Q: The target is the prophage CP4-57 regulatory protein from Pasteurellaceae: MTTSEINQSPKVLRRLDTISRLGVSKSTFQDWQNPKSKRYRPEFPKKIHLGANSVGYLESEINAFIQSLADSRV

The starting binder is an antibody Fv: VH: QVQLVESGGGVVRPGRSLRLSCAASGFDFDVYAMNWVRQAPGKGLEWVAYIQNIGNKIYYRDSVKGRFTISRDDSKNTLYLQMNSLRTEDTAVYYCARTSIRYEGGYLKFYGMDVWGLGTTVTVSS VL: DIVMTQSPLSLSVTPGEPASISCRSSQSLLDSNGYTYLDWYLQKPGHSPQLLIYLVSNRASGVPDRFSGSGSGTEYTLKISRVEAEDVGVYYCMQNTYVSITFGQGTKLEIK

A model of the two together, with the target as the first chain:
């Protein structure tokens, strides 16, 4: 068999699970995504719209973001 | 409203290059997998290339590997197809198409090509 | 590559009558996670293709319930319970389970 399967299903974290995994306050989480905040992080993973008024984040991107914070510690 | 608009088609001689663009609007471009699909005059549909930034997946049909490069610029909501070493058999209308997504059971699932552009025509002739 | 073979390649249908289009794949389209990525597309004259059916049997948004899909393994069918004038065009099956993505050769539907 020389053909490869195309489809994989990336895991999605909802807002509260994302905040919990990051270990930050709700206000820090919001400020990281707000371009007008002094705490803005343009590298923070983009949200995914899951439906009306519903958003999530790719688990792999959140984990990579956490790793980038760990890599920057002294 | 969700829209895809292709551009960059034209008439070129064999061995030359063209770059196709597909401008996306009305949806969150960067999470969608994108395709190029072509249709030669009077013929059926033929998939050309696929790109998904999630998981860093890029695939090509064998006949274009090494000649065509699919890419995307998510900051500009634009999909590209760089076509080098063009051949007469590359003559077709080129469509860009979005692979649909759904959230299901905590996972993002990719399904059919739910949005298509109007196409841009590429003619390769001597 | 997986070959997708459609039958018939052309059909002519009286309005209000049913139509059936078959698609056969050269190997099973069931993936390791239990999904079958078999789609149906309609290309109306002078237009881009549009999605009708995904994952064998699910209608895309806005597709009338007179369209239905079925099948498994290597055999798939698109049915139109009552053909209308707006259904004219070329129908394509497509597999998206394996690289390369492949289409059937198309079935042209006309109205008598």
């Amino acid at each position: 068999m020389t053909t490869s399967e195309i489809n994989q299903s990336p895991k999605v974290l909802r807002r509260l699970d994302t905040i919990s995994r990051l270990g930050v306050s709700k206000s820090t989480f919001q400020d990281w995504q707000n371009p007008k905040s002094k705490r803005y992080r343009p590298e923070f993973p983009k949200k995914i719209h899951l439906g009306a008024n519903s958003v999530g984040y790719l688990e792999s991107e959140i984990n990579a973001f956490i790793q980038s914070l760990a890599d920057s510690r002294v | 409203q969700v829209q895809l608009v292709e551009s960059g088609g034209g008439v070129v001689r064999p061995g030359r290059s063209l770059r196709l663009s597909c401008a996306a609007s009305g949806f969150d471009f960067d999470v969608y997998a994108m395709n190029w699909v072509r249709q030669a005059p009077g013929k059926g549909l033929e998939w050309v290339a696929y790109i998904q930034n999630i998981g860093n997946k890029i695939y090509y049909r064998d006949s274009v590997k090494g000649r065509f490069t699919i890419s995307r610029d998510d900051s500009k909501n634009t999909l590209y197809l760089q076509m080098n070493s063009l051949r007469t058999e590359d003559t077709a209308v080129y469509y860009c198409a979005r692979t649909s997504i759904r959230y299901e059971g905590g996972y993002l699932k990719f399904y059919g090509m739910d949005v298509w552009g109007l196409g841009t025509t590429v003619t390769v002739s001597s | 590559d997986i070959v997708m073979t459609q039958s018939p390649l052309s059909l002519s249908v009286t309005p209000g009558e049913p139509a059936s289009i078959s698609c056969r794949s050269s190997q099973s389209l069931l993936d390791s996670n239990g999904y079958t990525y078999l789609d149906w597309y309609l290309q109306k004259p002078g237009h881009s293709p549009q999605l009708l059916i995904y994952l064998v049997s699910n209608r895309a948004s806005g597709v009338p319930d007179r369209f239905s899909g079925s099948g498994s393994g290597t055999e798939y069918t698109l049915k139109i319970s009552r053909v209308e004038a707006e259904d004219v065009g070329v129908y394509y099956c497509m597999q998206n389970t394996y690289v390369s993505i492949t289409f059937g050769q198309g079935t042209k539907l006309e109205i008598k």

How does it sit on the target?

A: It mainly grips the target's N-terminal loop. With the heavy chain (HC) and light chain (LC) each numbered sequentially, LC CDR1 and CDR3 cover target T3 to N7, while HC CDR3 follows S9 to V12 and reaches L50. HC CDR2 touches target I6 and L58. All structures and binding effects here are computed, not measured.

Q: The first step changes HC Y to L at position 107 and HC F to D at position 110. Stronger binder, weaker binder, or no change?

A: Much weaker, the model predicts. In CDR3, HC Y107 rests against target S9 and K11, and HC F110 against P10. The variant has no reliable pose, perhaps because it loses both rings and puts a charge beside proline.

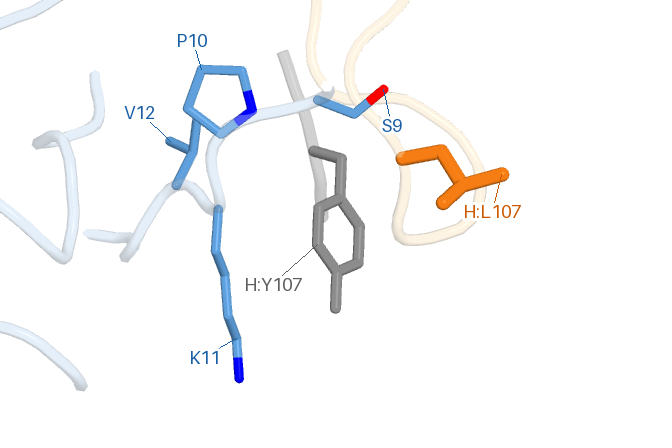
HC Y to L at position 107 is overlaid on the earlier pose, with the old side chain gray, the new orange and target S9 to V12 blue. Only one of the repeated predictions is pictured each time, with dashes for its possible hydrogen bonds; the text follows the consensus of the predictions, so the two can differ.

Q: Take LC Y to H at position 37 and LC Y to W at position 98. Does the variant retain, exceed or fall short of the running best's binding?

A: It is predicted to fall far short. LC Y37 meets target N7, and LC Y98 lies against T3 and E5. No clear placement emerges afterward, so either new ring could be a poor fit.

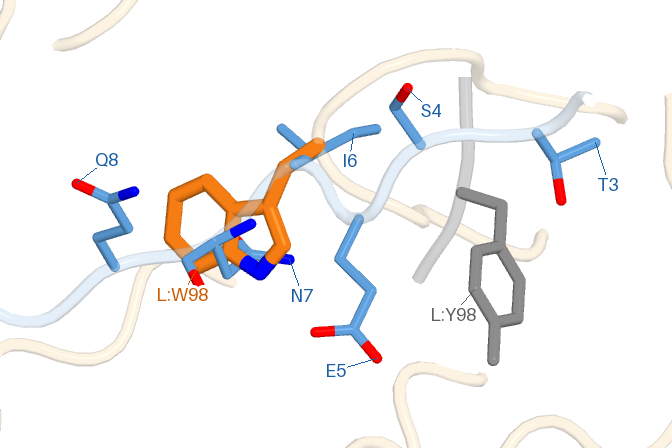
LC Y to W at position 98 is overlaid near target T3 to Q8.

Q: Do HC I to L at position 54 and HC K to S at position 109 tighten or loosen the modelled complex?

A: They loosen it greatly. HC I54 in CDR2 contacts target L58, while HC K109 only grazes S9. The new pose is uncertain, and these modest contacts don't explain so large a loss.

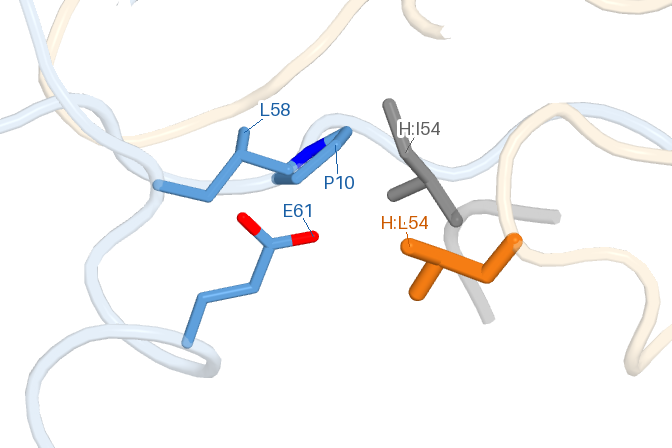
HC I to L at position 54 is overlaid near target P10, L58 and E61.

Q: Is binding better after HC Y to V at position 103 and HC L to F at position 108?

A: No, predicted binding is far worse. HC Y103 covers target V12 and L50, while HC L108 contacts P10 and V12. Shrinking one and enlarging the other may spoil this hydrophobic fit, though the new pose is unresolved.

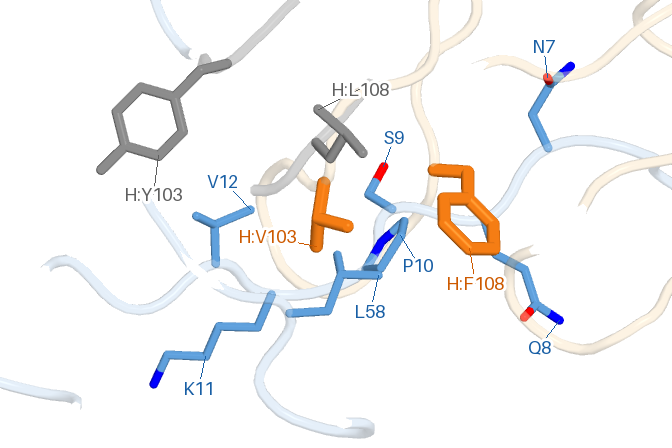
HC Y to V at position 103 and L to F at position 108 are overlaid near target P10, V12 and L58.

Q: How would you sort HC L to I at position 108 with LC Y to H at position 98: stronger, weaker or unchanged?

A: About unchanged in the prediction. HC I108 keeps the backbone hydrogen bond to target P10 and the V12 contact, while LC H98 trades target T3 and E5 for T2. HC Y59 gains a hydrogen bond to target E5 as HC K57 loses one to I6, so the effects may cancel.

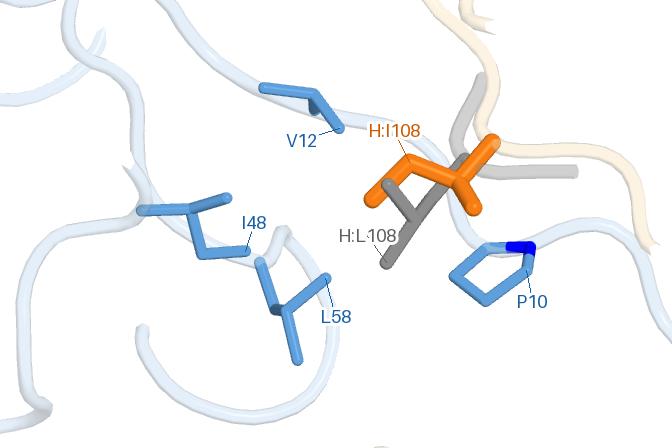
HC L to I at position 108 appears with target P10, V12, I48 and L58.

Q: With HC Y to F at position 103 and HC K to I at position 109, is the running best's binding retained, exceeded or reduced?

A: Roughly retained, as modelled. HC F103 still covers target V12 and L50, suggesting the hydroxyl is dispensable in this pose. HC I109, like the lysine, only brushes target S9. The start remains the running best.

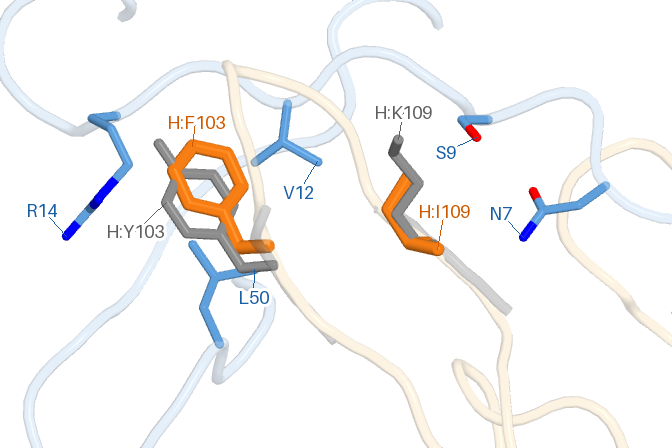
HC Y to F at position 103 and K to I at position 109 appear with target S9, V12 and L50.

Q: Does the complex tighten or loosen with HC Y to F at position 107 and HC F to V at position 110?

A: It loosens sharply in the model, leaving no dependable pose. HC 107 loses its hydroxyl near target S9 and K11, and valine at HC 110 may be too short to cover P10.

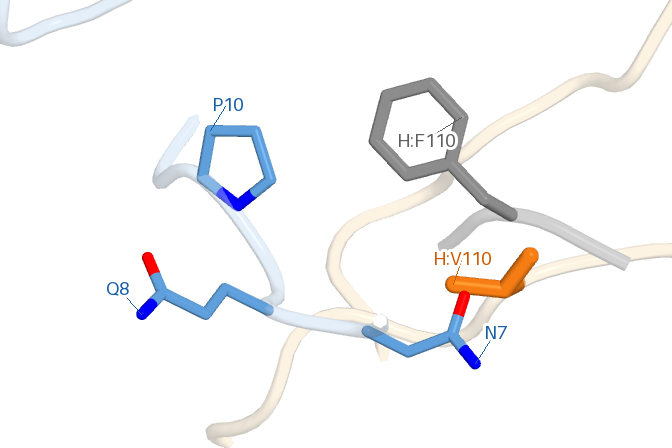
HC F to V at position 110 is overlaid near target N7, Q8 and P10.

Q: Do HC Y to F at position 59 and HC Y to N at position 107 improve binding, or not?

A: No, computed binding is far worse and the pose unclear. HC Y59 in CDR2 only skims target E5 and I6, so losing the HC Y107 ring against S9 and K11 is the likelier cause, though it isn't isolated.

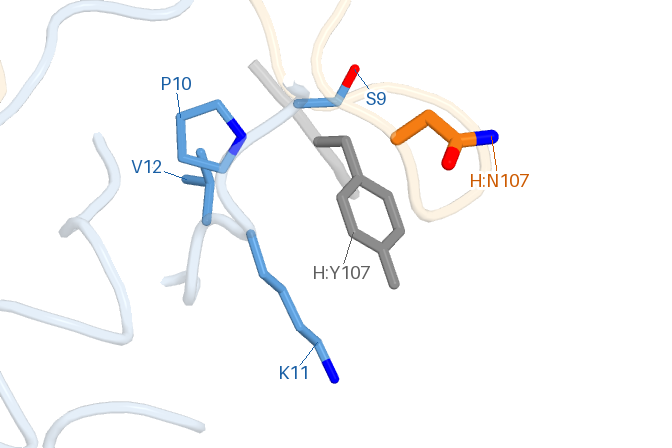
HC Y to N at position 107 is overlaid near target S9 to V12.

Q: Stronger, weaker or unchanged: HC Y to V at position 50 with LC T to I at position 97?

A: Weaker, by prediction. Both original residues hold target I6, HC Y50 by packing and LC T97 through a backbone hydrogen bond. Valine may leave a gap there, but the variant can't be placed reliably.

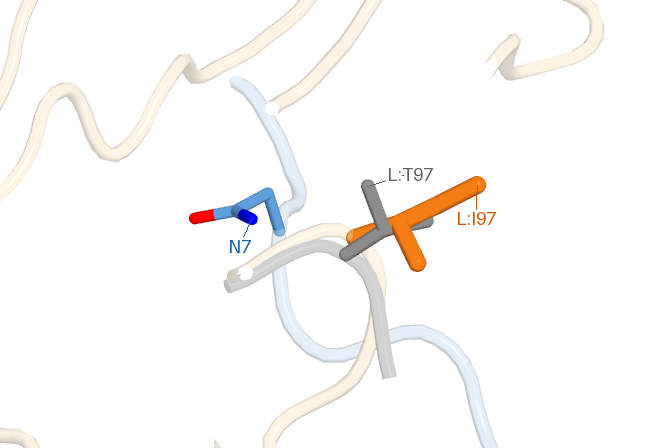
LC T to I at position 97 is overlaid near target N7.

Q: Does HC I to L at position 54 with HC L to N at position 108 match, exceed or trail the running best?

A: It trails far behind in predicted binding, with no settled pose. HC I54 meets target L58, and HC L108 meets P10 and V12. Polar asparagine probably suits that surface poorly, although leucine at HC 54 also features in an earlier large loss.

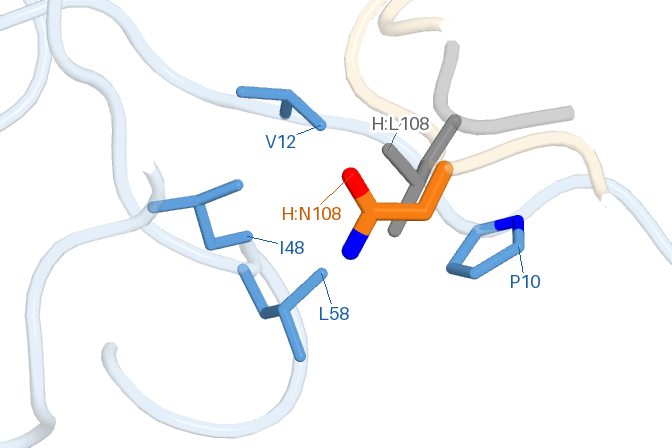
HC L to N at position 108 is overlaid near target P10, V12, I48 and L58.

Q: Do HC K to I at position 109 and LC T to L at position 97 tighten or loosen the modelled complex?

A: They tighten it, and both carry forward. HC I109 now rests on target S9, and LC L97 adds packing against E5 while keeping its backbone bond to I6. HC Y50 and the HC F110 backbone gain hydrogen bonds to target Q8. The added nonpolar surface may seat the loop better, but neither substitution is tested alone.

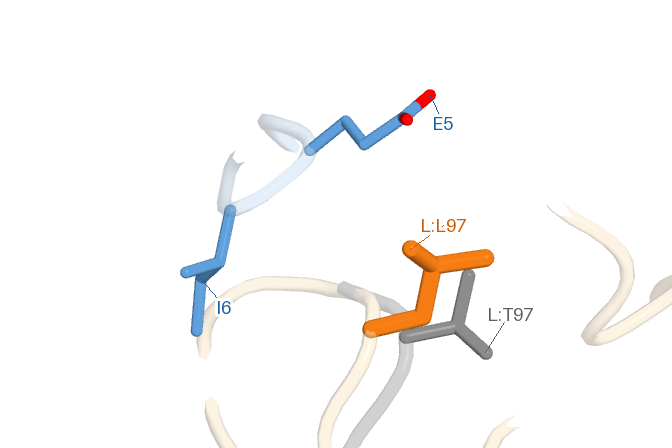
LC T to L at position 97 appears with target E5 and I6, the old binder overlaid on the new pose.

Q: Is binding better after HC F to K at position 110 and LC D to T at position 31?

A: No, it is predicted to be far worse. In the running best, HC F110 lies against target Q8 and P10, and LC D31 in CDR1 hydrogen-bonds to S9. No trustworthy pose remains, and flexible, charged lysine is plausibly a poor stand-in for the ring.

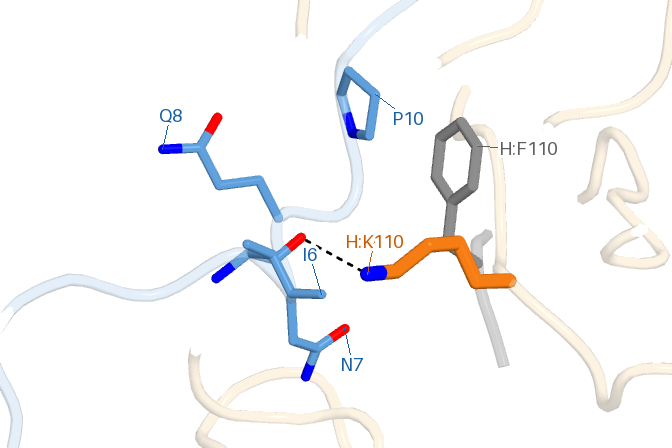
HC F to K at position 110 appears with target I6, N7, Q8 and P10.

Q: Where does HC L to M at position 108 with LC V to M at position 99 belong: stronger, weaker or unchanged?

A: Much weaker, as computed. HC L108 pairs backbones with target P10, and LC V99 does so with S4 while touching I6. Floppier methionines might unsettle these pairings, but the new contacts are uncertain.

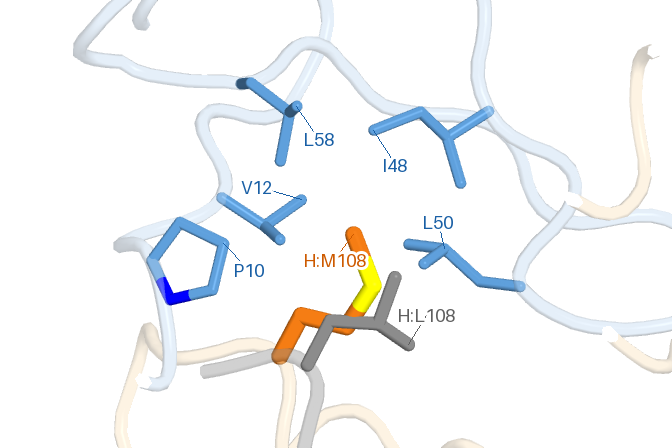
HC L to M at position 108 appears with target P10, V12 and L50.

Q: Does HC I to N at position 101 with HC F to Y at position 110 retain, exceed or fall short of the running best's binding?

A: It exceeds it in the prediction and becomes the running best. HC 101 has no steady target contact before or after. The pose shifts: HC Y110 moves its backbone bond from target Q8 to N7 and lies along N7 to S9. HC L108 loses its bond to target P10, but in CDR1, HC D30 bonds to H49 and HC V31 meets H49 and L50. That wider footprint may explain the gain.

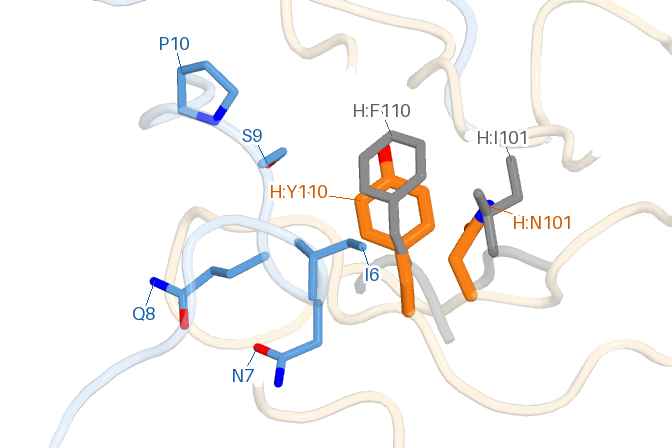
HC I to N at position 101 and F to Y at position 110 appear with target I6 to P10.

Q: Tighter or looser with HC G to Y at position 106 and LC S to E at position 32?

A: Far looser in the model, and the pose moves. HC G106 pairs backbones with target V12, whereas tyrosine merely grazes P10, K11 and N63. LC E32 loses serine's hydrogen bond to target T3. Either larger side chain may prevent a close approach.

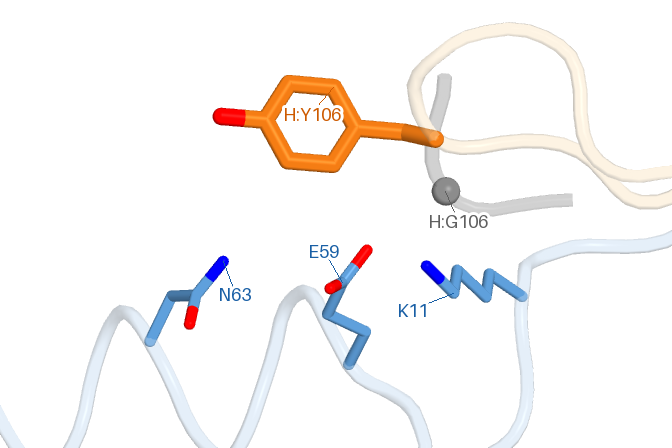
HC G to Y at position 106 appears with target K11, E59 and N63, the old binder overlaid on the new pose.

Q: Is binding better after HC Y to I at position 59 and HC Y to F at position 110, or not?

A: Better, yes, by prediction, and both are kept. HC I59 gives up a hydrogen bond to target E5 but still touches I6. The pose shifts, and HC F110 regains its backbone bond to target Q8 and its packing on P10. HC Y50 leaves target I6, and it and HC Q52 bond to Q8, a network that may outweigh the losses.

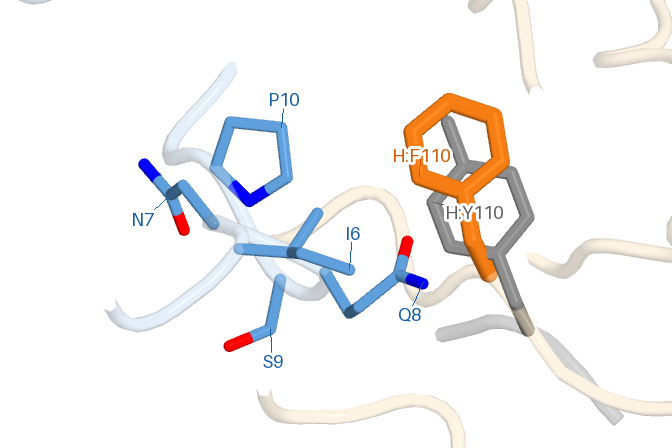
HC Y to F at position 110 appears with target I6 to P10.

Q: Sort HC Q to N at position 52 with HC F to L at position 110: stronger, weaker or unchanged?

A: Much weaker, as modelled. HC N52 loses glutamine's bonds to target N7 and Q8, probably because it is shorter. HC L110 holds target Q8 but no longer covers P10, and HC Y50 also loses its Q8 bond.

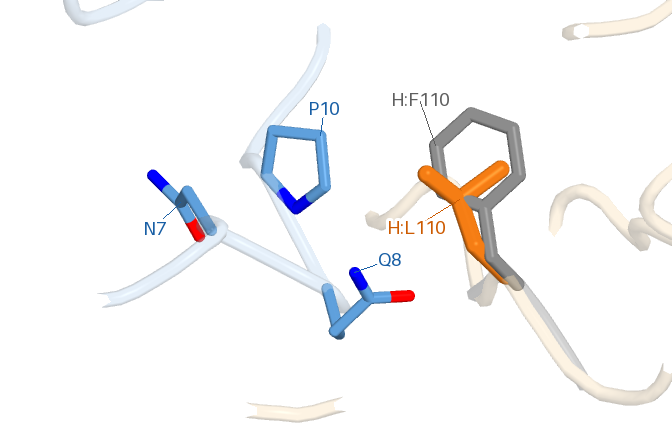
HC F to L at position 110 appears with target N7, Q8 and P10.

Q: Does HC N to E at position 53 with LC V to D at position 99 match, exceed or fall short of the running best?

A: Its expected binding falls far short, with no credible pose. HC N53 only brushes target H49, while LC V99 bonds to the S4 backbone and sits against I6. A carboxylate beside that isoleucine, near target E5, is plausibly costly.

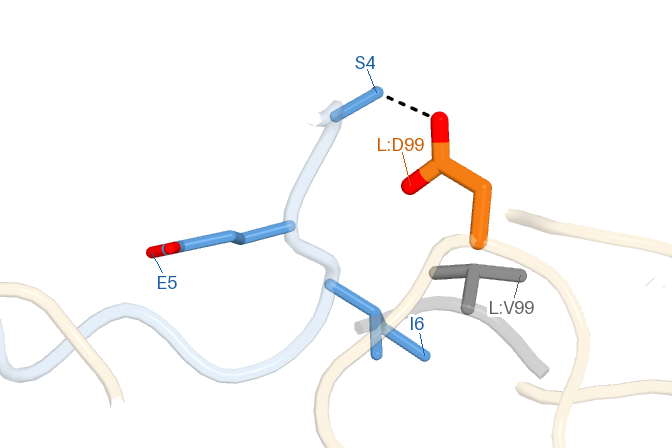
LC V to D at position 99 appears with target S4, E5 and I6.

Q: Which design is best overall?

A: The one from step sixteen, predicted to bind far better than the start, with a confidently modelled interface. It carries HC Y to I at position 59, HC I to N at position 101, HC K to I at position 109 and LC T to L at position 97, with HC F110 restored.

Its sequence is: VH: QVQLVESGGGVVRPGRSLRLSCAASGFDFDVYAMNWVRQAPGKGLEWVAYIQNIGNKIIYRDSVKGRFTISRDDSKNTLYLQMNSLRTEDTAVYYCARTSNRYEGGYLIFYGMDVWGLGTTVTVSS VL: DIVMTQSPLSLSVTPGEPASISCRSSQSLLDSNGYTYLDWYLQKPGHSPQLLIYLVSNRASGVPDRFSGSGSGTEYTLKISRVEAEDVGVYYCMQNLYVSITFGQGTKLEIK

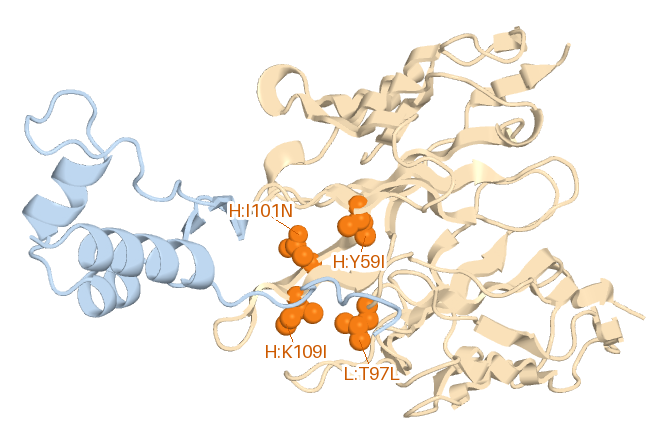
The final complex shows the target in pale blue and the binder in pale orange, with side chains that differ from the start as orange spheres.

Q: What does this target want from a binder?

A: The predictions favor backbone pairing along its N-terminal loop: LC V99 and L97 with target S4 and I6, and HC F110, L108 and G106 with target Q8, P10 and V12. They favor aromatic rings at HC 103, 107 and 110, leucine or isoleucine at HC 108, and nonpolar side chains around target I6. HC Y50 and Q52 supply polar partners for target Q8, and HC V31 extends the grip to the target's H49 to G51 strand.

They disfavor charge at HC 110 or LC 99, bulk at HC 106, and shortening the side chains that reach the loop. Because the substitutions come in pairs, each single-position preference remains an inference.